# Mutations in a nanobody directed at riboflavin synthase

The target is riboflavin synthase from a Gammaproteobacteria bacterium.

Target sequence: MFSGIVQSLGTIISISEAGEIVTLEVQATEDFTKDLKVGDSVAVDGVCLTLTKSESDRMFFDAVPETLSKTLIKSYTKGTKVNLEPSLKFNDSVGGHIVSGHIHTTGHVNQVEIHGDAKDIVIDAGADWGKFLFEKGYIGINGCSITLGEITEGRFIVHLIPETLRATNLDNLVYGSQVNLEFDQNTITVVETTERILRDQAK

Starting nanobody, numbered sequentially along the chain: QVQLQESGGGLVQAGGSLRLSCAASGSFFSSALVGWYRQAPGKQREFVAISDNIITAYAGSVKGRFTISRDNAKNTVYLQMNSLEPEDTAVYYCNVKFGDDQYWGQGTQVTVSA

All structures and effects described here come from computational models, and none has been checked by experiment.

## Step 1: threonine 56 to leucine

Mutating threonine 56 to leucine in CDR2 is expected to reduce affinity sharply. The original threonine only grazes the target's Val190, yet the mutant yields no reliable model of the complex. Such a light contact does not explain the loss, though the site may lack room for a larger side chain. The starting design remains the template.

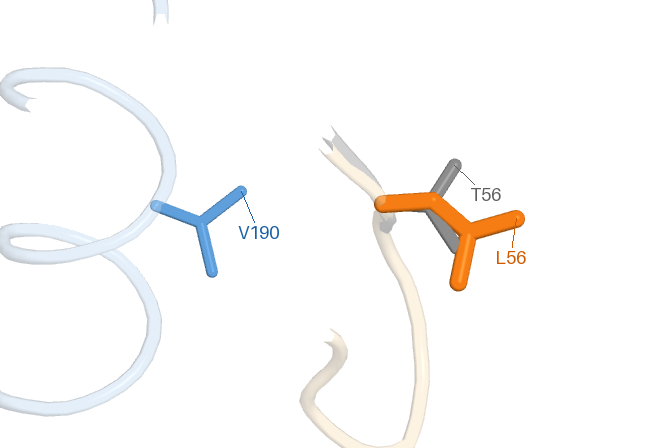
Threonine 56 to leucine beside target Val190, with the old side chain in gray, the new one in orange and the target in blue. The close-ups each come from a single predicted structure, whose polar contacts are dashed; a bond that most other predictions lack is treated as absent in the text.

## Step 2: serine 30 to glutamate

With serine 30 of CDR1 changed to glutamate, predicted affinity is essentially unchanged. The serine has no persistent partner, and the glutamate merely brushes target Gly96, probably leaving its charge in solvent. The mutation is not kept.

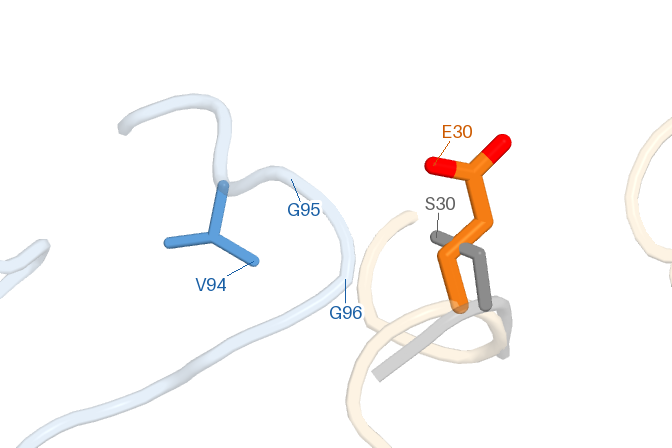
Serine 30 to glutamate, with target Val94, Gly95 and Gly96.

## Step 3: phenylalanine 98 to histidine

Changing phenylalanine 98 to histidine in CDR3 gives a nanobody predicted to bind far worse. The phenyl ring rests on a hydrophobic patch formed by the target's Met1, Val94 and Ile98. Histidine, whose placement is uncertain because the mutant does not dock convincingly, is probably too polar for this surface. The template stands.

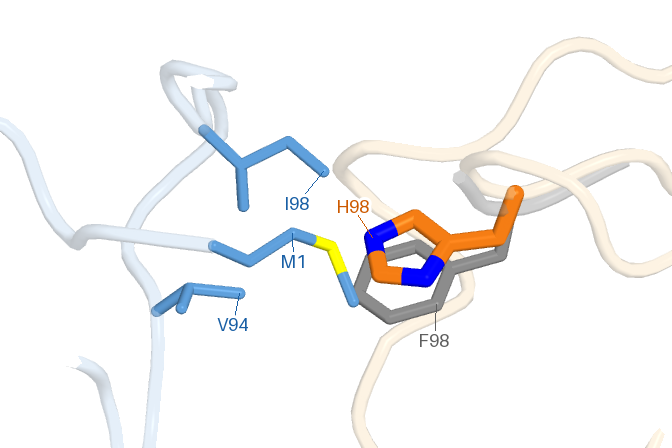
Phenylalanine 98 to histidine, overlaid on the template's pose, with target Met1, Val94 and Ile98.

## Step 4: glycine 99 to phenylalanine

The mutation of glycine 99 to phenylalanine is expected to enhance affinity. Glycine leaves this CDR3 position scarcely touching target Met1, whereas the new ring lies against Met1, Ile98 and Ser100. It likely buries more of the patch that the binder's Phe98 already uses. In CDR2, Ile54 also gains contact with target Gly137. This design becomes the template.

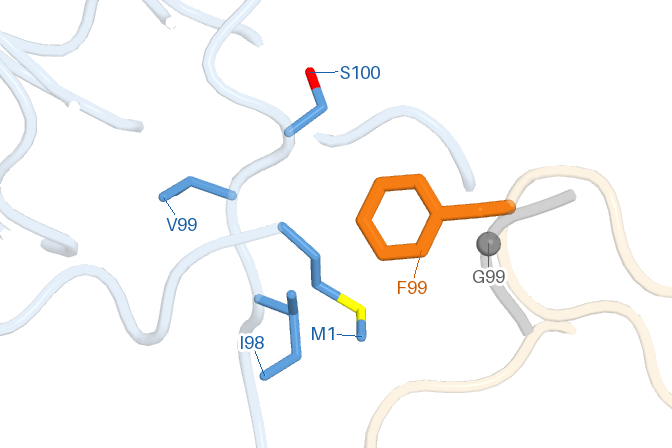
Glycine 99 to phenylalanine, with target Met1, Ile98, Val99 and Ser100.

## Step 5: isoleucine 54 to valine and threonine 56 to serine

Together, isoleucine 54 to valine and threonine 56 to serine are predicted to improve binding. Each shortens a CDR2 side chain. Ile54 presses on the target's strand residues Lys136 and Gly137, while valine only skims the stretch from Phe134 to Gly137. Ser56 keeps threonine's faint contacts with target Val190 and Thr194.

The binder's Ala57 now meets target Thr193, suggesting that the trimmed loop settles closer to the helix. Neither mutation can be credited alone, and both enter the template.

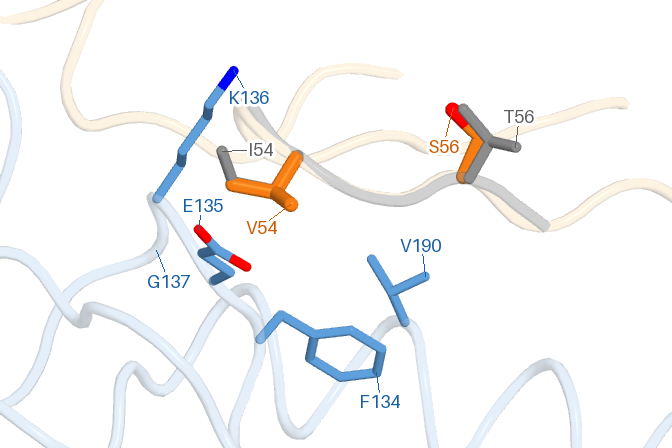
Isoleucine 54 to valine and threonine 56 to serine, with target Phe134 to Gly137 and Val190.

## Step 6: serine 27 to arginine and leucine 33 to isoleucine

A large drop in affinity is expected from serine 27 to arginine with leucine 33 to isoleucine, both in CDR1. Ser27 lies at the rim, just reaching target Asp92 and Val94, while Leu33 sits against the helical Asn186 and Thr189. The mutant has no dependable binding mode. Isoleucine's branch near the backbone may fit the helix poorly, but the bulky arginine could also be responsible. Neither is retained.

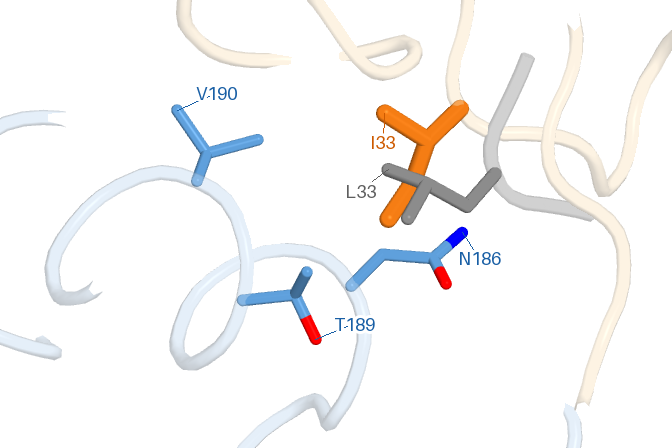
Leucine 33 to isoleucine, with target Asn186, Thr189 and Val190.

## Step 7: serine 31 to aspartate and valine 54 to asparagine

The variant combining serine 31 to aspartate and valine 54 to asparagine is predicted to bind much worse. In CDR1, Ser31 hydrogen-bonds to the backbone of target Gly96 and contacts Ile98. Aspartate loses both, keeping only the main-chain bond to target Asn186, and its charge may be costly to bury. Asn54 gains a hydrogen bond to the backbone of target Glu135, which does not rescue the pair. The template is unchanged.

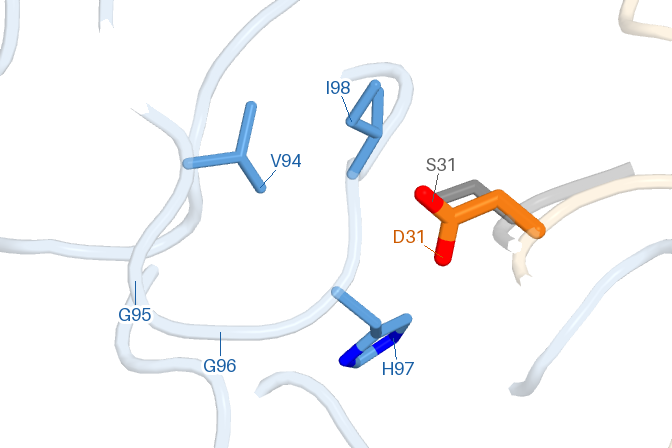
Serine 31 to aspartate, with the target loop from Val94 to Ile98.

## Step 8: alanine 32 to histidine and leucine 33 to histidine

Mutating alanine 32 to histidine and leucine 33 to histidine is expected to reduce affinity greatly. Ala32 lightly touches target Asn186, and Leu33 covers Asn186 and Thr189. No trustworthy complex emerges with the histidines, perhaps because adjacent polar rings crowd the start of the helix. Both are discarded.

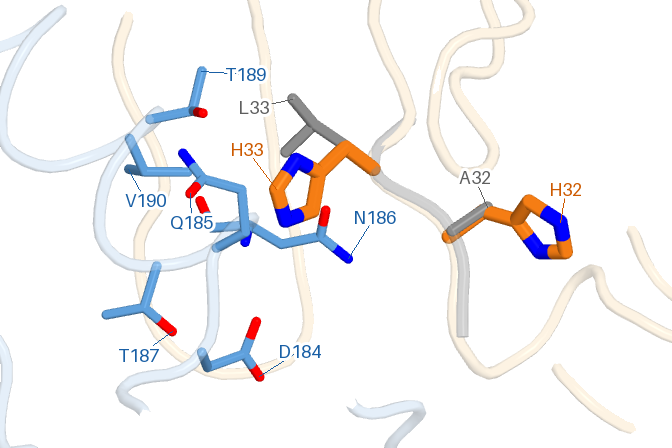
Alanine 32 to histidine and leucine 33 to histidine, overlaid on the template's pose, with target Asp184 to Thr187, Thr189 and Val190.

## Step 9: serine 31 to alanine and aspartate 52 to threonine

With serine 31 to alanine and aspartate 52 to threonine, the nanobody is predicted to bind better. Ala31 gives up serine's hydrogen bond to target Gly96 and nestles against Gly96 and His97, preserving its main-chain bond to Asn186. In CDR2, Asp52 hydrogen-bonds to target Thr187 and contacts Asn186 and Val190, but lies near the like-charged Asp184. Threonine keeps only the Asn186 contact and removes the charge.

The binder's Ser30 now bonds to the backbone of target Gly95, and Ile55 rests on target Thr187. Relief of repulsion and a closer CDR1 fit plausibly outweigh the lost hydrogen bonds. The pair joins the template.

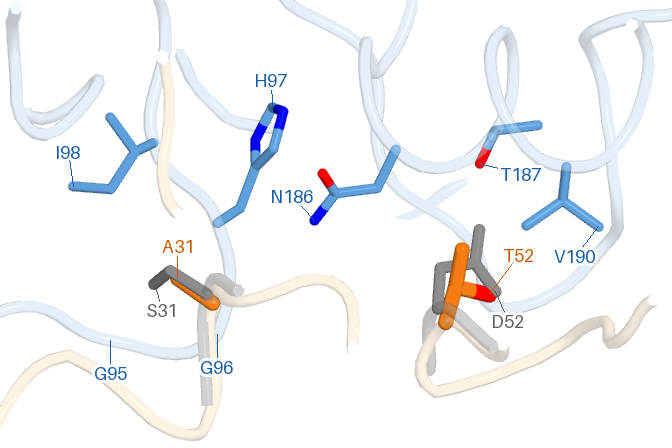
Serine 31 to alanine and aspartate 52 to threonine, with target Gly95 to Ile98, Asn186, Thr187 and Val190.

## Step 10: serine 30 to glycine and phenylalanine 99 to leucine

Serine 30 to glycine, paired with phenylalanine 99 to leucine, is expected to reduce affinity. Gly30 loses the hydrogen bond to target Gly95. Leu99 still covers target Met1 and Ile98 but misses Ser100, and the binder's Phe98 trades Met1 for Val94. Either the missing bond or the smaller hydrophobic side chain could account for the decline. The template stays.

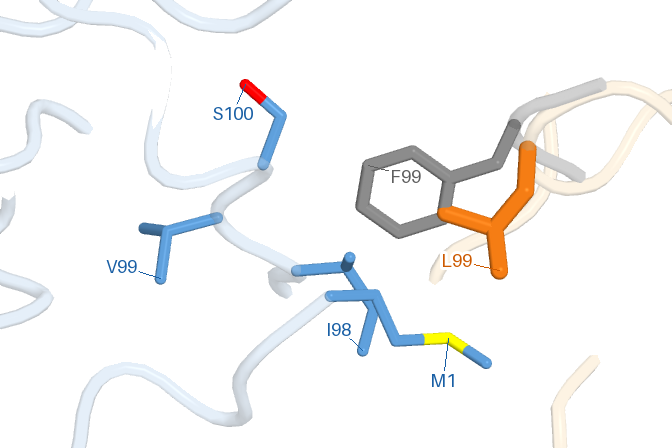
Phenylalanine 99 to leucine, with target Met1, Ile98, Val99 and Ser100.

## Step 11: alanine 32 to leucine and phenylalanine 99 to leucine

Predicted binding is far worse after alanine 32 to leucine and phenylalanine 99 to leucine. Leu32 touches target Asn186 as lightly as alanine does, and Leu99 retains only Met1. The binder also loses the contacts of Ser30 with Gly95, Ala31 with His97 and Phe98 with Met1. Since the loss exceeds that in step 10, which shares Leu99, bulk at position 32 may be displacing CDR1. The variant is set aside.

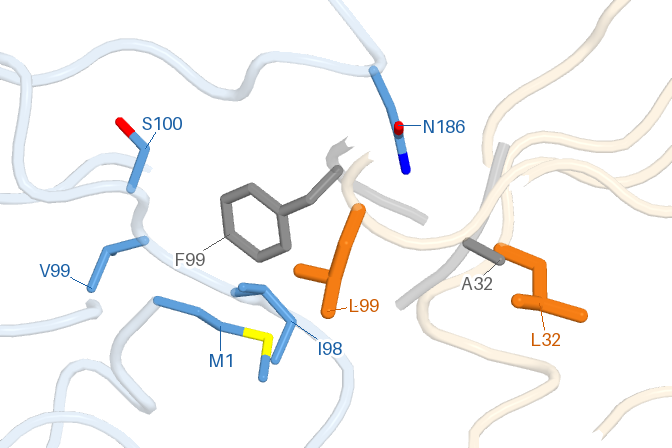
Phenylalanine 99 to leucine and alanine 32 to leucine, with target Met1, Ile98 to Ser100 and Asn186.

## Step 12: isoleucine 55 to leucine and lysine 97 to glutamine

Isoleucine 55 to leucine with lysine 97 to glutamine is expected to reduce affinity markedly. In CDR2, Ile55 fits against target Phe134, Thr187 and Val190. Leucine lets go of Thr187, and the binder's Ala57 leaves target Thr193. CDR3 position 97 has no lasting contact in either form, so altered shape at 55 is the more visible cause, though an indirect effect remains possible. Neither mutation is kept.

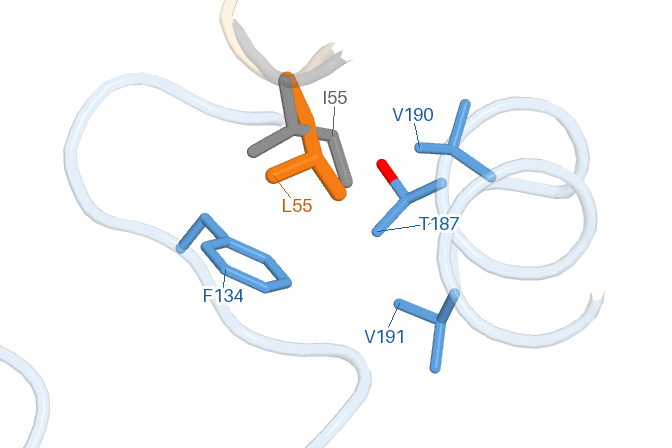
Isoleucine 55 to leucine, with target Phe134, Thr187, Val190 and Val191.

## Step 13: valine 54 to glycine and tyrosine 58 to phenylalanine

The CDR2 mutations valine 54 to glycine and tyrosine 58 to phenylalanine are predicted to weaken binding greatly. In the current template Val54 leans on target Lys136. Glycine abandons that contact, and Ala57 again parts from target Thr193. Either ring at 58 only grazes target Ile197. Glycine may leave the loop too flexible and unsupported, and the template is retained.

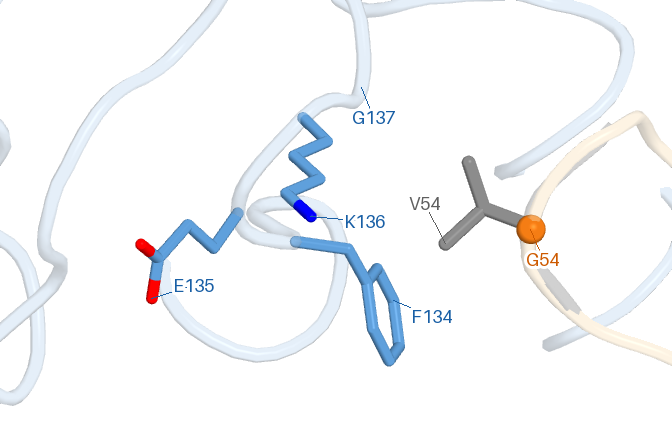
Valine 54 to glycine, with target Phe134 to Gly137.

## Step 14: serine 30 to leucine and valine 54 to threonine

Affinity is expected to fall steeply with serine 30 to leucine and valine 54 to threonine. Leu30 loses the hydrogen bond to target Gly95 and just brushes Gly95 and Gly96. Thr54 preserves the contact with target Lys136, although it puts a hydroxyl in place of a methyl. These modest changes do not fully explain so large a loss. Both mutations are dropped.

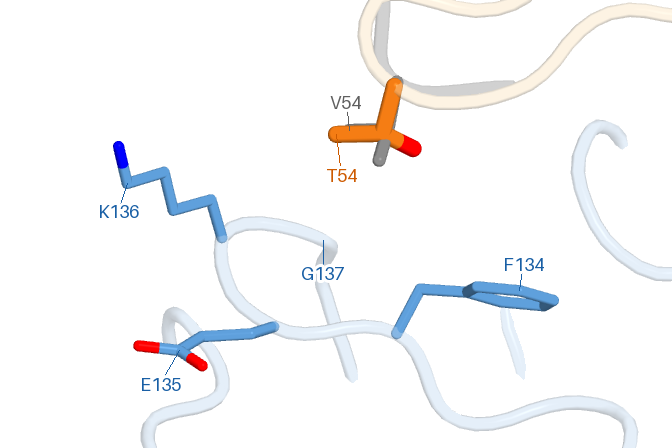
Valine 54 to threonine, with target Phe134 to Gly137.

## Step 15: isoleucine 55 to leucine and alanine 59 to phenylalanine

A nanobody carrying isoleucine 55 to leucine and alanine 59 to phenylalanine is predicted to bind much worse. Phe59, in CDR2, loses alanine's slight contact with target Ile197, while Val54 gains one with Gly137. As in step 12, Leu55 misses target Thr187 and Ala57 leaves Thr193. The recurrence with a different partner mutation suggests that isoleucine's branching matters here. The template does not change.

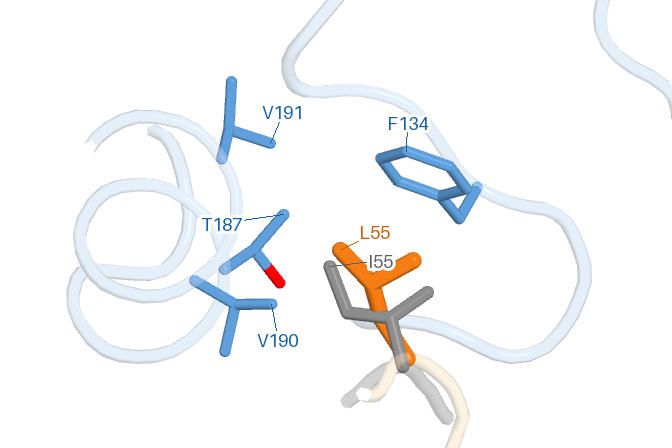
Isoleucine 55 to leucine, with target Phe134, Thr187, Val190 and Val191.

## Step 16: isoleucine 50 to leucine and tyrosine 58 to isoleucine

Isoleucine 50 to leucine and tyrosine 58 to isoleucine leave expected affinity about the same. In CDR2, Ile50 spans target Thr189, Val190 and Thr193, whereas leucine holds only Thr193. Position 58 remains at the fringe, near target Ile197. Both sites appear to tolerate some nonpolar substitution, unless the effects cancel. The pair is not adopted.

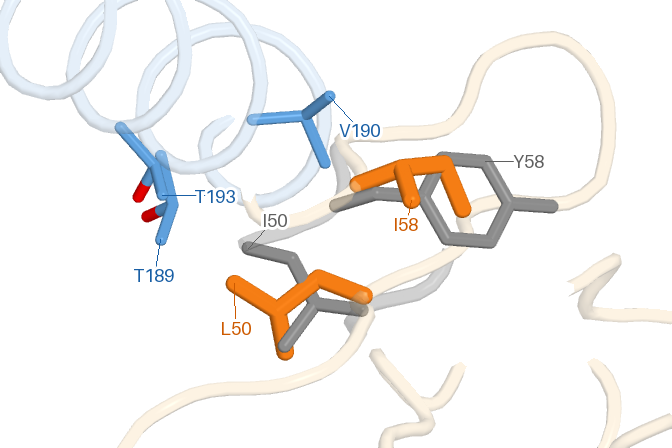
Isoleucine 50 to leucine and tyrosine 58 to isoleucine, with target Thr189, Val190 and Thr193.

## Step 17: alanine 31 to serine and serine 56 to glutamine

Combining alanine 31 to serine with serine 56 to glutamine is expected to reduce affinity. Ser31 regains its hydrogen bond to target Gly96 but loses alanine's snug fit against Gly96 and His97. The longer Gln56 still only skims target Val190 and Thr194. The result fits a preference for small residues at both sites without separating them. The template is kept.

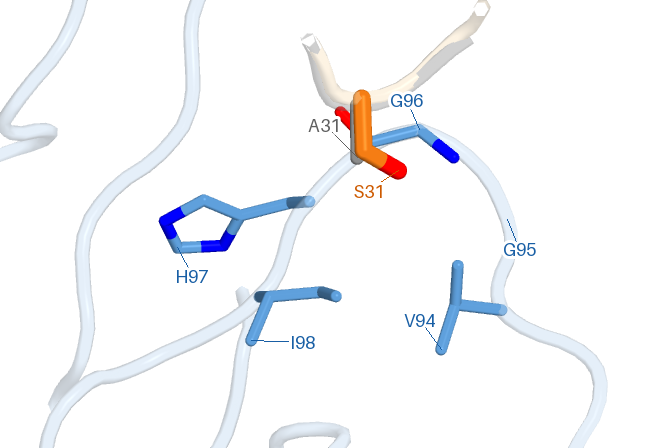
Alanine 31 to serine, with target Val94 to Ile98.

## Step 18: alanine 31 to tyrosine and isoleucine 50 to histidine

With alanine 31 to tyrosine and isoleucine 50 to histidine, the design is predicted to bind far worse. No credible complex is found. Tyrosine may overfill alanine's niche by target Gly96 and His97, and histidine may be too polar for the helix face at Thr189, Val190 and Thr193. Neither is carried forward.

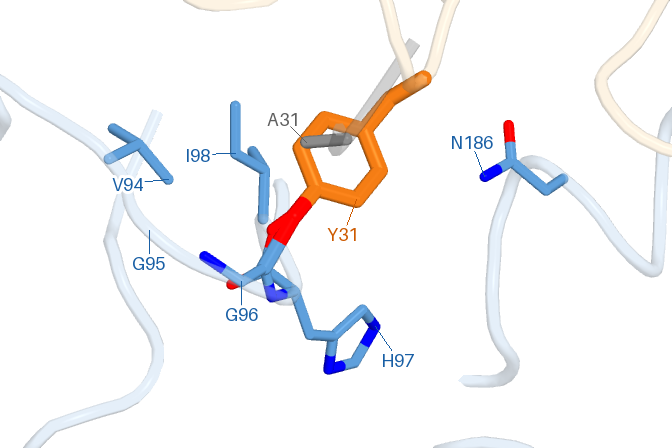
Alanine 31 to tyrosine, with target Val94 to Ile98 and Asn186.

## The resulting design

The best design is the template from step 9, carrying Ala31, Thr52, Val54, Ser56 and Phe99. Its interface is modelled with confidence, and it is predicted to bind far better than the starting nanobody.

Final sequence: QVQLQESGGGLVQAGGSLRLSCAASGSFFSAALVGWYRQAPGKQREFVAISTNVISAYAGSVKGRFTISRDNAKNTVYLQMNSLEPEDTAVYYCNVKFFDDQYWGQGTQVTVSA

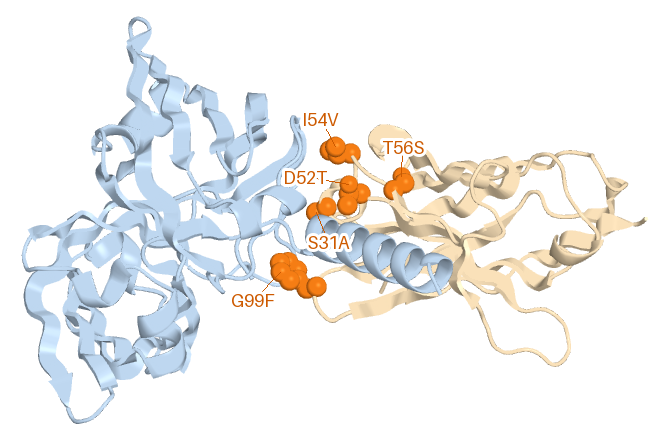
The whole final complex, with the target in pale blue, the binder in pale orange and the side chains that differ from the start as orange spheres.

## What the target asks of a binder

At the target's Met1 and Ile98, the predictions favor large hydrophobic rings, supplied by the binder's Phe98 and Phe99, with Phe28 on nearby Val94. At the target's Gly95 to His97 loop they favor small residues: Ser30 as a hydrogen-bond partner, and Ala31 for a close fit and a main-chain bond to Asn186.

Along the target helix from Asn186 to Ile197, they favor nonpolar coverage by Leu33, framework Phe47, Ile50, Ile55 and Ala57, with a neutral residue at 52, near target Asp184. Valine suits position 54, beside target Lys136, and serine suits 56.

The models argue against histidine on the nonpolar surfaces, bulk at 31, 32 or 56, negative charge at 31 or 52, leucine at 55 or 99, and glycine or polar residues at 54. Most of these preferences come from paired mutations, so they are less certain than those for phenylalanine at 98 and 99 and against leucine at 56.